The target was a YugN-like family protein from Cohnella: MLIENTGLNGTQVDLATLDESAEKVGFIRWQWEYTRATYDLKLTDAGTNSDYFLRFSTRAVEGRLENPDAILAIEAVYIGRATFPHGMEYESPVPQPILNTATLRLNELRQLLA

The starting binder was a nanobody, numbered sequentially along its chain: QVQLVEYGGGSVQAGGYLRLSCVASGSINIAIRQGWYRQAPGKERELVASIFRRGRTKYADSVKGRFTISRDNAKNTVYLQMNSLKPEDTAVYYCAARATGPGGKKYWGQGTQVTVSS

Folding the sequences together gives this model.
Amino acid sequence: MLIENTGLNGTQVDLATLDESAEKVGFIRWQWEYTRATYDLKLTDAGTNSDYFLRFSTRAVEGRLENPDAILAIEAVYIGRATFPHGMEYESPVPQPILNTATLRLNELRQLLA
Amino acid sequence: QVQLVEYGGGSVQAGGYLRLSCVASGSINIAIRQGWYRQAPGKERELVASIFRRGRTKYADSVKGRFTISRDNAKNTVYLQMNSLKPEDTAVYYCAARATGPGGKKYWGQGTQVTVSS
Repeated sequence: MLIENTGLNGTQVDLATLDESAEKVGFIRWQWEYTRATYDLKLTDAGTNSDYFLRFSTRAVEGRLENPDAILAIEAVYIGRATFPHGMEYESPVPQPILNTATLRLNELRQLLA
Repeated sequence: QVQLVEYGGGSVQAGGYLRLSCVASGSINIAIRQGWYRQAPGKERELVASIFRRGRTKYADSVKGRFTISRDNAKNTVYLQMNSLKPEDTAVYYCAARATGPGGKKYWGQGTQVTVSS
């Protein structure tokens, strides 16, 4: 599911700062090309016995992701149920405890990037 | 909010030098990129020099080898050392900063006049 009104969408930041801030919150960067990456945070829910990924997508607006001075823009924030082995799906509802935790982590990230 | 103020403008003869300062105040002390732009009468504003958070610099071709951008983070100040000045360097010089955050906000100073006479 898309998460709106996070205060993160459109945020521009250098790669080094974003990596450092995202890591402090618990995100791990995944990169599949020179100009795009996602940052993933796995959240586990005992009630559904499932894992969920909180993800935000980025695009380089200047430079390439091999350069710590590259400038990234956060494009969107998503949450969905993790699927084996490393996928995500959006058909399952996200439990309210997971949404609450995701909101807290996104607020923490926003404050670090402020 | 961030406020930028330029200092050090003035008049000088060709071949001379000036040093501009840009002092930042407010809640953001270090930006992702800071720089200097200039605008001559009847021309569009152009980038002169920029400095990134990690210290990398870029220069317009017209000023390479003559101008140097530098930063003192303790003083929240960015400098432009302008050597071997030419009449074509005559312009209003603006300090700019690009901040981390929503929308990638860009802040501008009010400008300082640099006049180079032949």

All structures and effects on binding were predicted by computation, and none was measured.

The predicted effect of Thr100Ile on binding was positive. The starting design had no reliable placement on the target, whereas this candidate docked with Ile100, in CDR3, against target Val13. Replacing a hydroxyl with hydrocarbon probably suited that nonpolar neighbour. It became the baseline.

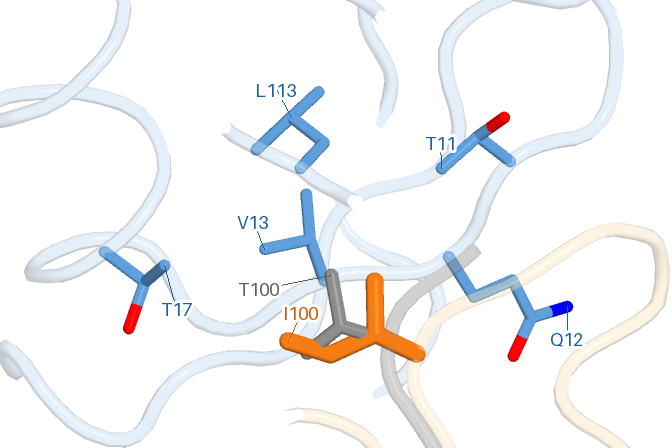
Thr100Ile near target Val13 and Leu113, with the old side chain gray, the new one orange and target residues blue. Here and below, any dashes link polar atoms that lie close in one sampled model; the text goes by what most predictions agree on, which may be fewer bonds.

With Phe52Trp + Ile100Ser, the baseline was predicted to remain by far the better binder. Phe52, in CDR2, had rested against target Asp69, and Ile100 against target Val13, but the candidate could not be placed reliably. Either the larger ring or the small polar serine could have been responsible.

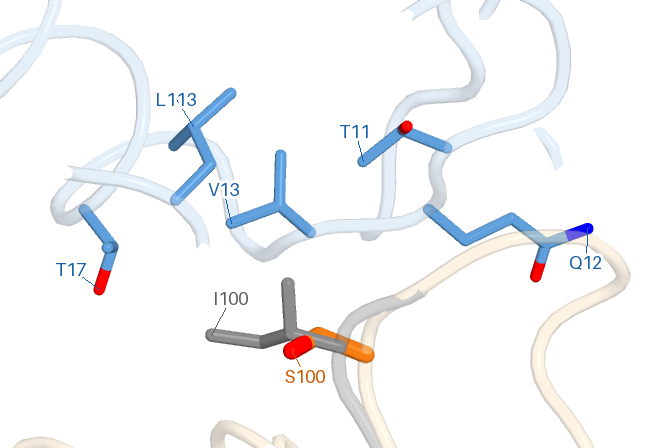
Ile100Ser beside target Val13, Thr17 and Leu113.

Owing to Phe52Ser + Arg98Leu + Ile100Val, the modelled complex weakened greatly and lost its defined arrangement. Arg98, in CDR3, had hydrogen-bonded to target Gln12, formed a salt bridge with target Glu62 and leaned on target Ile71. Leucine could supply neither polar interaction, but positions 52 and 100 also shrank, so the cause was unresolved.

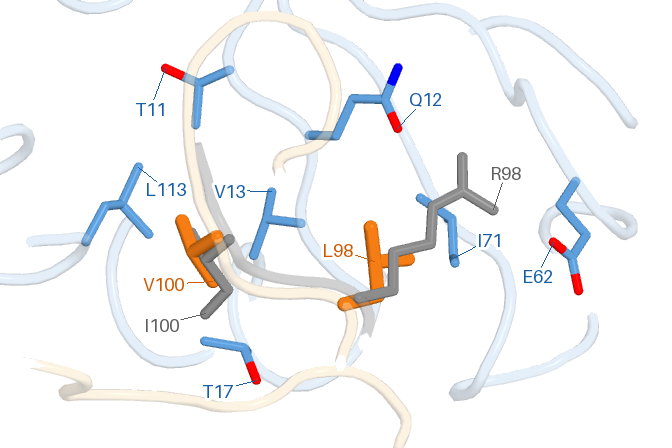
Ile100Val and Arg98Leu with target Gln12, Val13, Glu62 and Ile71.

Judged against the baseline, the computed effect of Ile100Ser alone was a large reduction in binding. The contact with target Val13 vanished along with any dependable docking. Serine, like the original threonine, apparently offered too little nonpolar surface here.

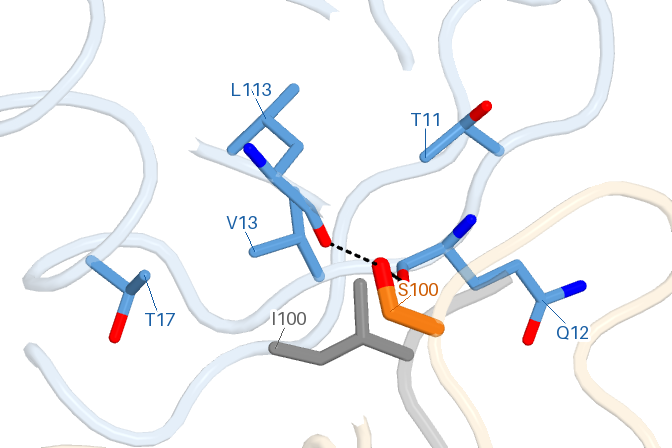
Ile100Ser near target Gln12, Val13 and Leu113.

Arg53Lys was predicted to make the binder neither appreciably tighter nor looser, and was not kept. Both side chains reached from CDR2 to hydrogen-bond with target Thr17, suggesting that either long, positively charged donor could serve.

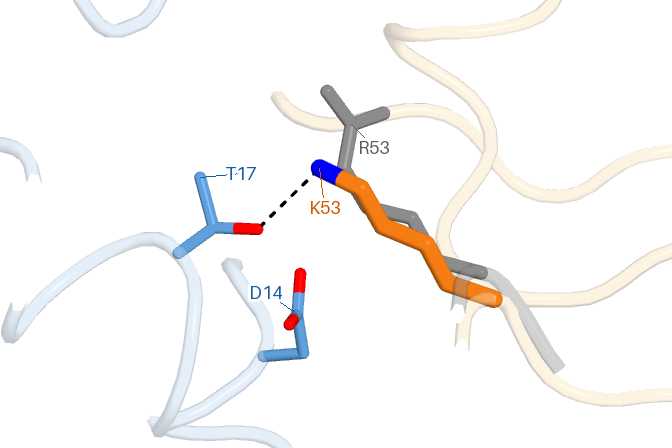
Arg53Lys beside target Asp14 and Thr17.

Set against the baseline, Ile100Thr + Pro102Thr showed far inferior predicted binding. Ile100 had met target Val13, while Pro102 had only grazed target Gly10 and Thr11. No convincing binding mode remained. The return to threonine at 100 was the likelier cause, given how the starting design had behaved.

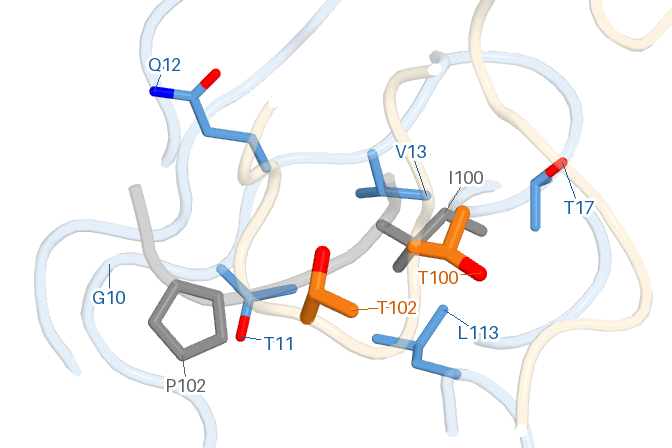
Ile100Thr and Pro102Thr overlaid on the earlier pose, near target Gly10, Thr11 and Val13.

Gly101Ser + Pro102Ile had a positive effect on predicted binding, and both were carried forward. Position 101 kept its main-chain hydrogen bond to the backbone of target Gln12. Ile102 brushed target Gly7 and Asn9 as well as Gly10 and Thr11, and binder Ile32 gained contact with target Asp14. CDR3 may have fitted better along the target strand, though neither mutation was tested alone.

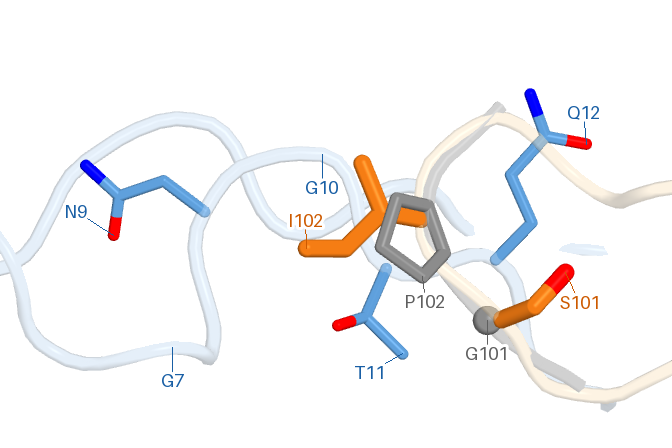
Gly101Ser and Pro102Ile alongside target Gly7 and Asn9 through Gln12.

Arg53Asn left the baseline much the better binder in the prediction. Arginine had hydrogen-bonded to target Thr17, and with asparagine the binder found no settled position. Since lysine had been tolerated, reach, positive charge or both probably mattered beyond the ability to donate a hydrogen bond.

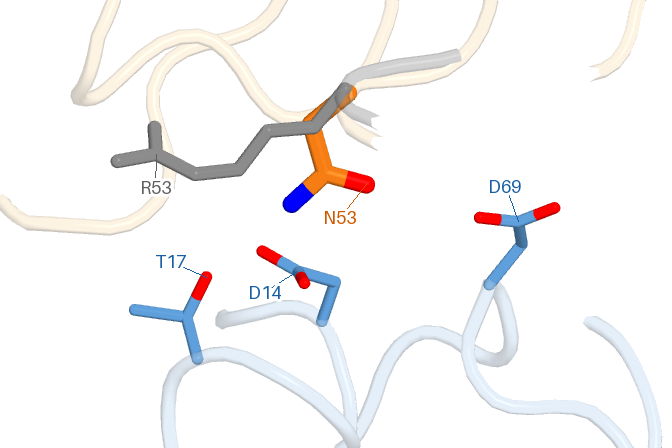
Arg53Asn overlaid on the earlier pose, with target Asp14, Thr17 and Asp69.

With Ile32Pro + Ile102Leu, the modelled complex weakened. Ile32, in CDR1, had lain against target Val13, Asp14 and Ile71; proline met Gln12 and Ile71 instead. Leu102 skimmed target Gln12 and Ala73, away from the stretch around Gly10. The binder shifted, making new contacts through Phe52 and Arg53 but losing those of Arg54 with target Ala16 and Pro68, and Arg98's hydrogen bond to target Gln12. The new arrangement apparently fitted less well.

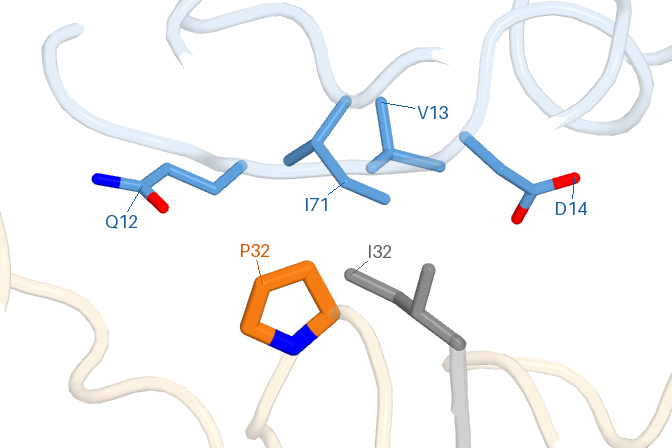
Ile32Pro with target Gln12, Val13, Asp14 and Ile71.

The computed effect of Asn29Gln + Arg98Leu, relative to the baseline, was an improvement, and the pair was adopted. Position 29, in CDR1, lost its faint contact with target Ala114. Leu98 gave up arginine's bonds to target Gln12 and Glu62 and only brushed Ile71. These losses did not explain the gain, but showed that arginine's polar contacts were dispensable here.

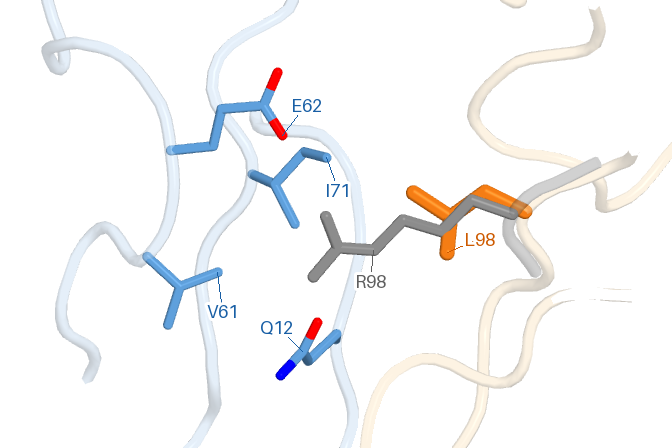
Arg98Leu near target Gln12, Glu62 and Ile71.

Arg33Lys + Arg56Thr + Leu98Lys was expected to give a tighter binder and became the baseline. Lys33, in CDR1, preserved the salt bridge to target Glu62. Thr56, in CDR2, replaced a salt bridge to target Asp69 with a hydrogen bond. Lys98 regained the hydrogen bond to target Gln12 and fuller contact with target Ile71. Its amine-tipped hydrocarbon chain plausibly suited that mixed site, although the credit could not be divided.

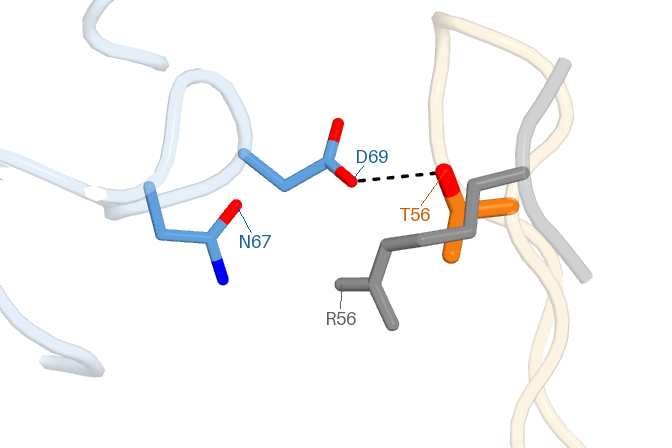
Arg56Thr beside target Asn67 and Asp69.

When Ser101Arg was compared with the baseline, its predicted binding was far inferior. The backbone bond to target Gln12 survived, and binder Lys33 and Phe52 gained contacts, but Lys98 no longer lay against target Ile71. A long side chain may have been hard to accommodate where the two backbones met.

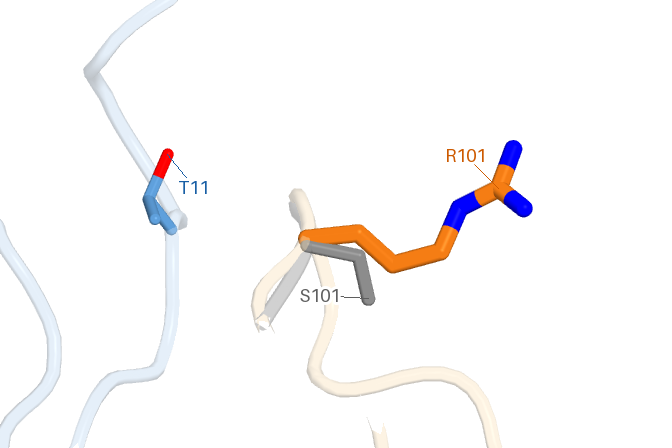
Ser101Arg next to target Thr11.

The effect of Ala31Pro on modelled binding was positive, so it was retained. Neither residue made lasting contact with the target, yet binder Arg53 now settled against target Asp14 and Thr17. Proline restricts backbone rotation and may have helped indirectly by steadying CDR1.

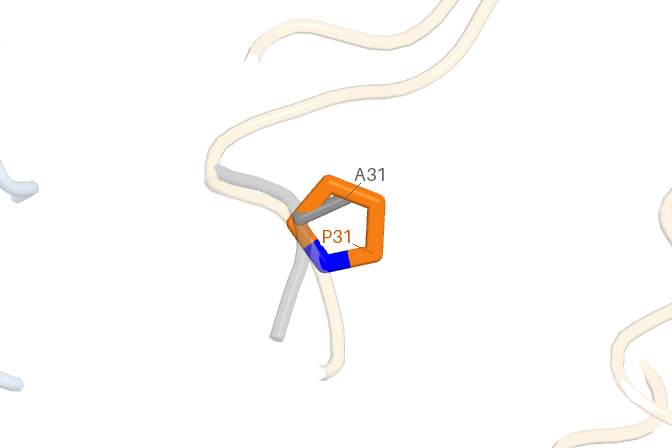
Ala31Pro, with no target residue near enough to be drawn.

Against Phe52Lys, the baseline remained the better predicted binder. Lysine kept the contact with target Asp69 and added a salt bridge to target Glu62. Despite other gains nearby, binder Arg54 lost its salt bridge to Asp69, and Arg53 its close fit against target Asp14 and Thr17. The new charge pair seemingly did not repay that disturbance.

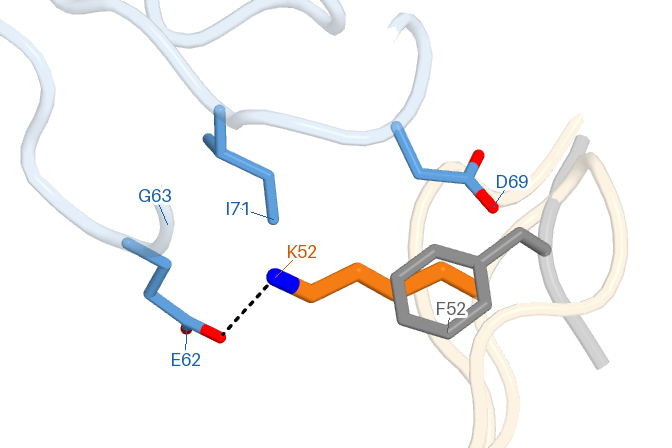
Phe52Lys among target Glu62, Asp69 and Ile71.

Owing to Ala99Leu + Ser101Arg + Ile102Arg, the computed complex weakened sharply. Position 99 still only grazed target Gln12, and 101 kept its backbone bond. Arg102 spread beyond target Gly10 and hydrogen-bonded to the backbone of target Asn9, but binder Arg53 and Arg54 lost contacts. Arg101, already costly alone, was the leading suspect.

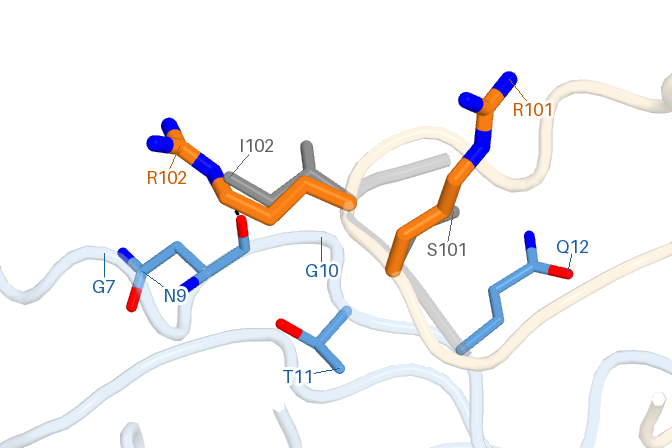
Ile102Arg and Ser101Arg along target Gly7 and Asn9 through Gln12.

Judged against the baseline, Phe52Ser + Lys98Leu + Ile102Pro reduced predicted binding. Ser52 hydrogen-bonded to target Asp69 where the ring had rested, Leu98 lost the bond to target Gln12, and Pro102 touched target Gly10 more lightly. Binder Arg54 also lost its salt bridge to Asp69. Any of these changes might have contributed.

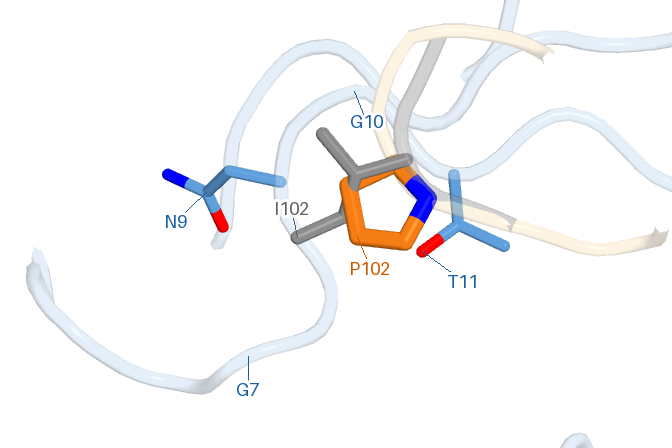
Ile102Pro near target Gly7, Asn9, Gly10 and Thr11.

Ser101Leu was predicted to make a much looser binder. The backbone bond to target Gln12 persisted, but binder Arg53 no longer nestled against target Asp14 and Thr17. Since nonpolar leucine and charged arginine both fared badly, bulk was the likely problem.

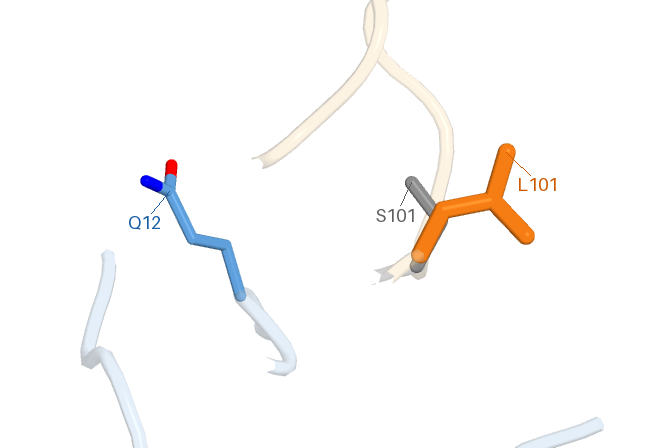
Ser101Leu beside target Gln12.

Set against the baseline, Phe52Thr + Lys105Pro was inferior in computed binding. Thr52 touched and hydrogen-bonded to target Asp69, while position 105, in CDR3, had no stable contact before or after. Binder Arg54 again lost its salt bridge to Asp69, hinting that the Phe52 ring supported it, though an effect of the proline could not be excluded.

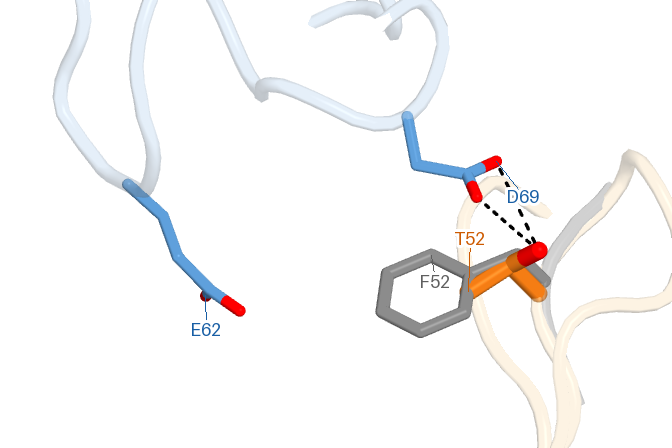
Phe52Thr with target Glu62 and Asp69.

The best design carried Asn29Gln + Ala31Pro + Arg33Lys + Arg56Thr + Arg98Lys + Thr100Ile + Gly101Ser + Pro102Ile. Its interface was confidently modelled, and its predicted binding far exceeded that of the start: QVQLVEYGGGSVQAGGYLRLSCVASGSIQIPIKQGWYRQAPGKERELVASIFRRGTTKYADSVKGRFTISRDNAKNTVYLQMNSLKPEDTAVYYCAAKAISIGGKKYWGQGTQVTVSS

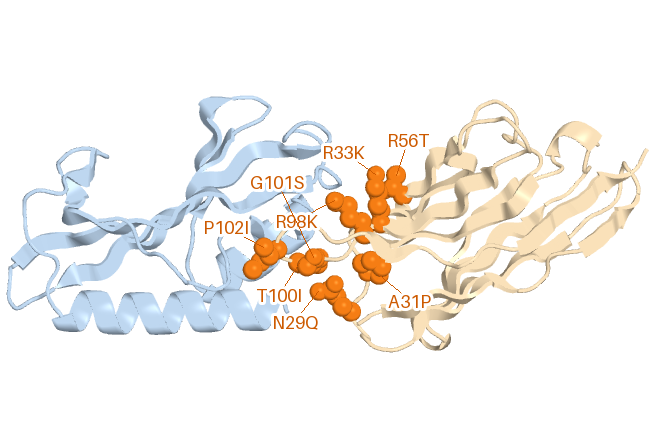
The final complex, with the target pale blue, the binder pale orange and side chains that differ from the start as orange spheres.

Against this target, the predictions favored a CDR3 whose backbone, at 101 and 103, paired with target Gln12 and Gly10. They preferred nonpolar isoleucine at 100, against target Val13 and Leu113, and a small residue at 101. Lys98, spanning target Gln12 and Ile71, and isoleucines at 32 and 102 were supported only by combined mutations, whereas proline at 31 helped on its own without steady target contact.

Elsewhere, the favored binder met the target's acidic residues with basic and polar side chains: Lys33 at target Glu62, Arg54 and Thr56 at target Asp69, and a long, positively charged residue at 53 near target Asp14 and Thr17. Phenylalanine was preferred at 52, even over a lysine that added a salt bridge. The predictions argued against small polar residues at 100, bulk at 101, a short neutral side chain at 53, and new contacts gained at the expense of those made by Arg53 and Arg54.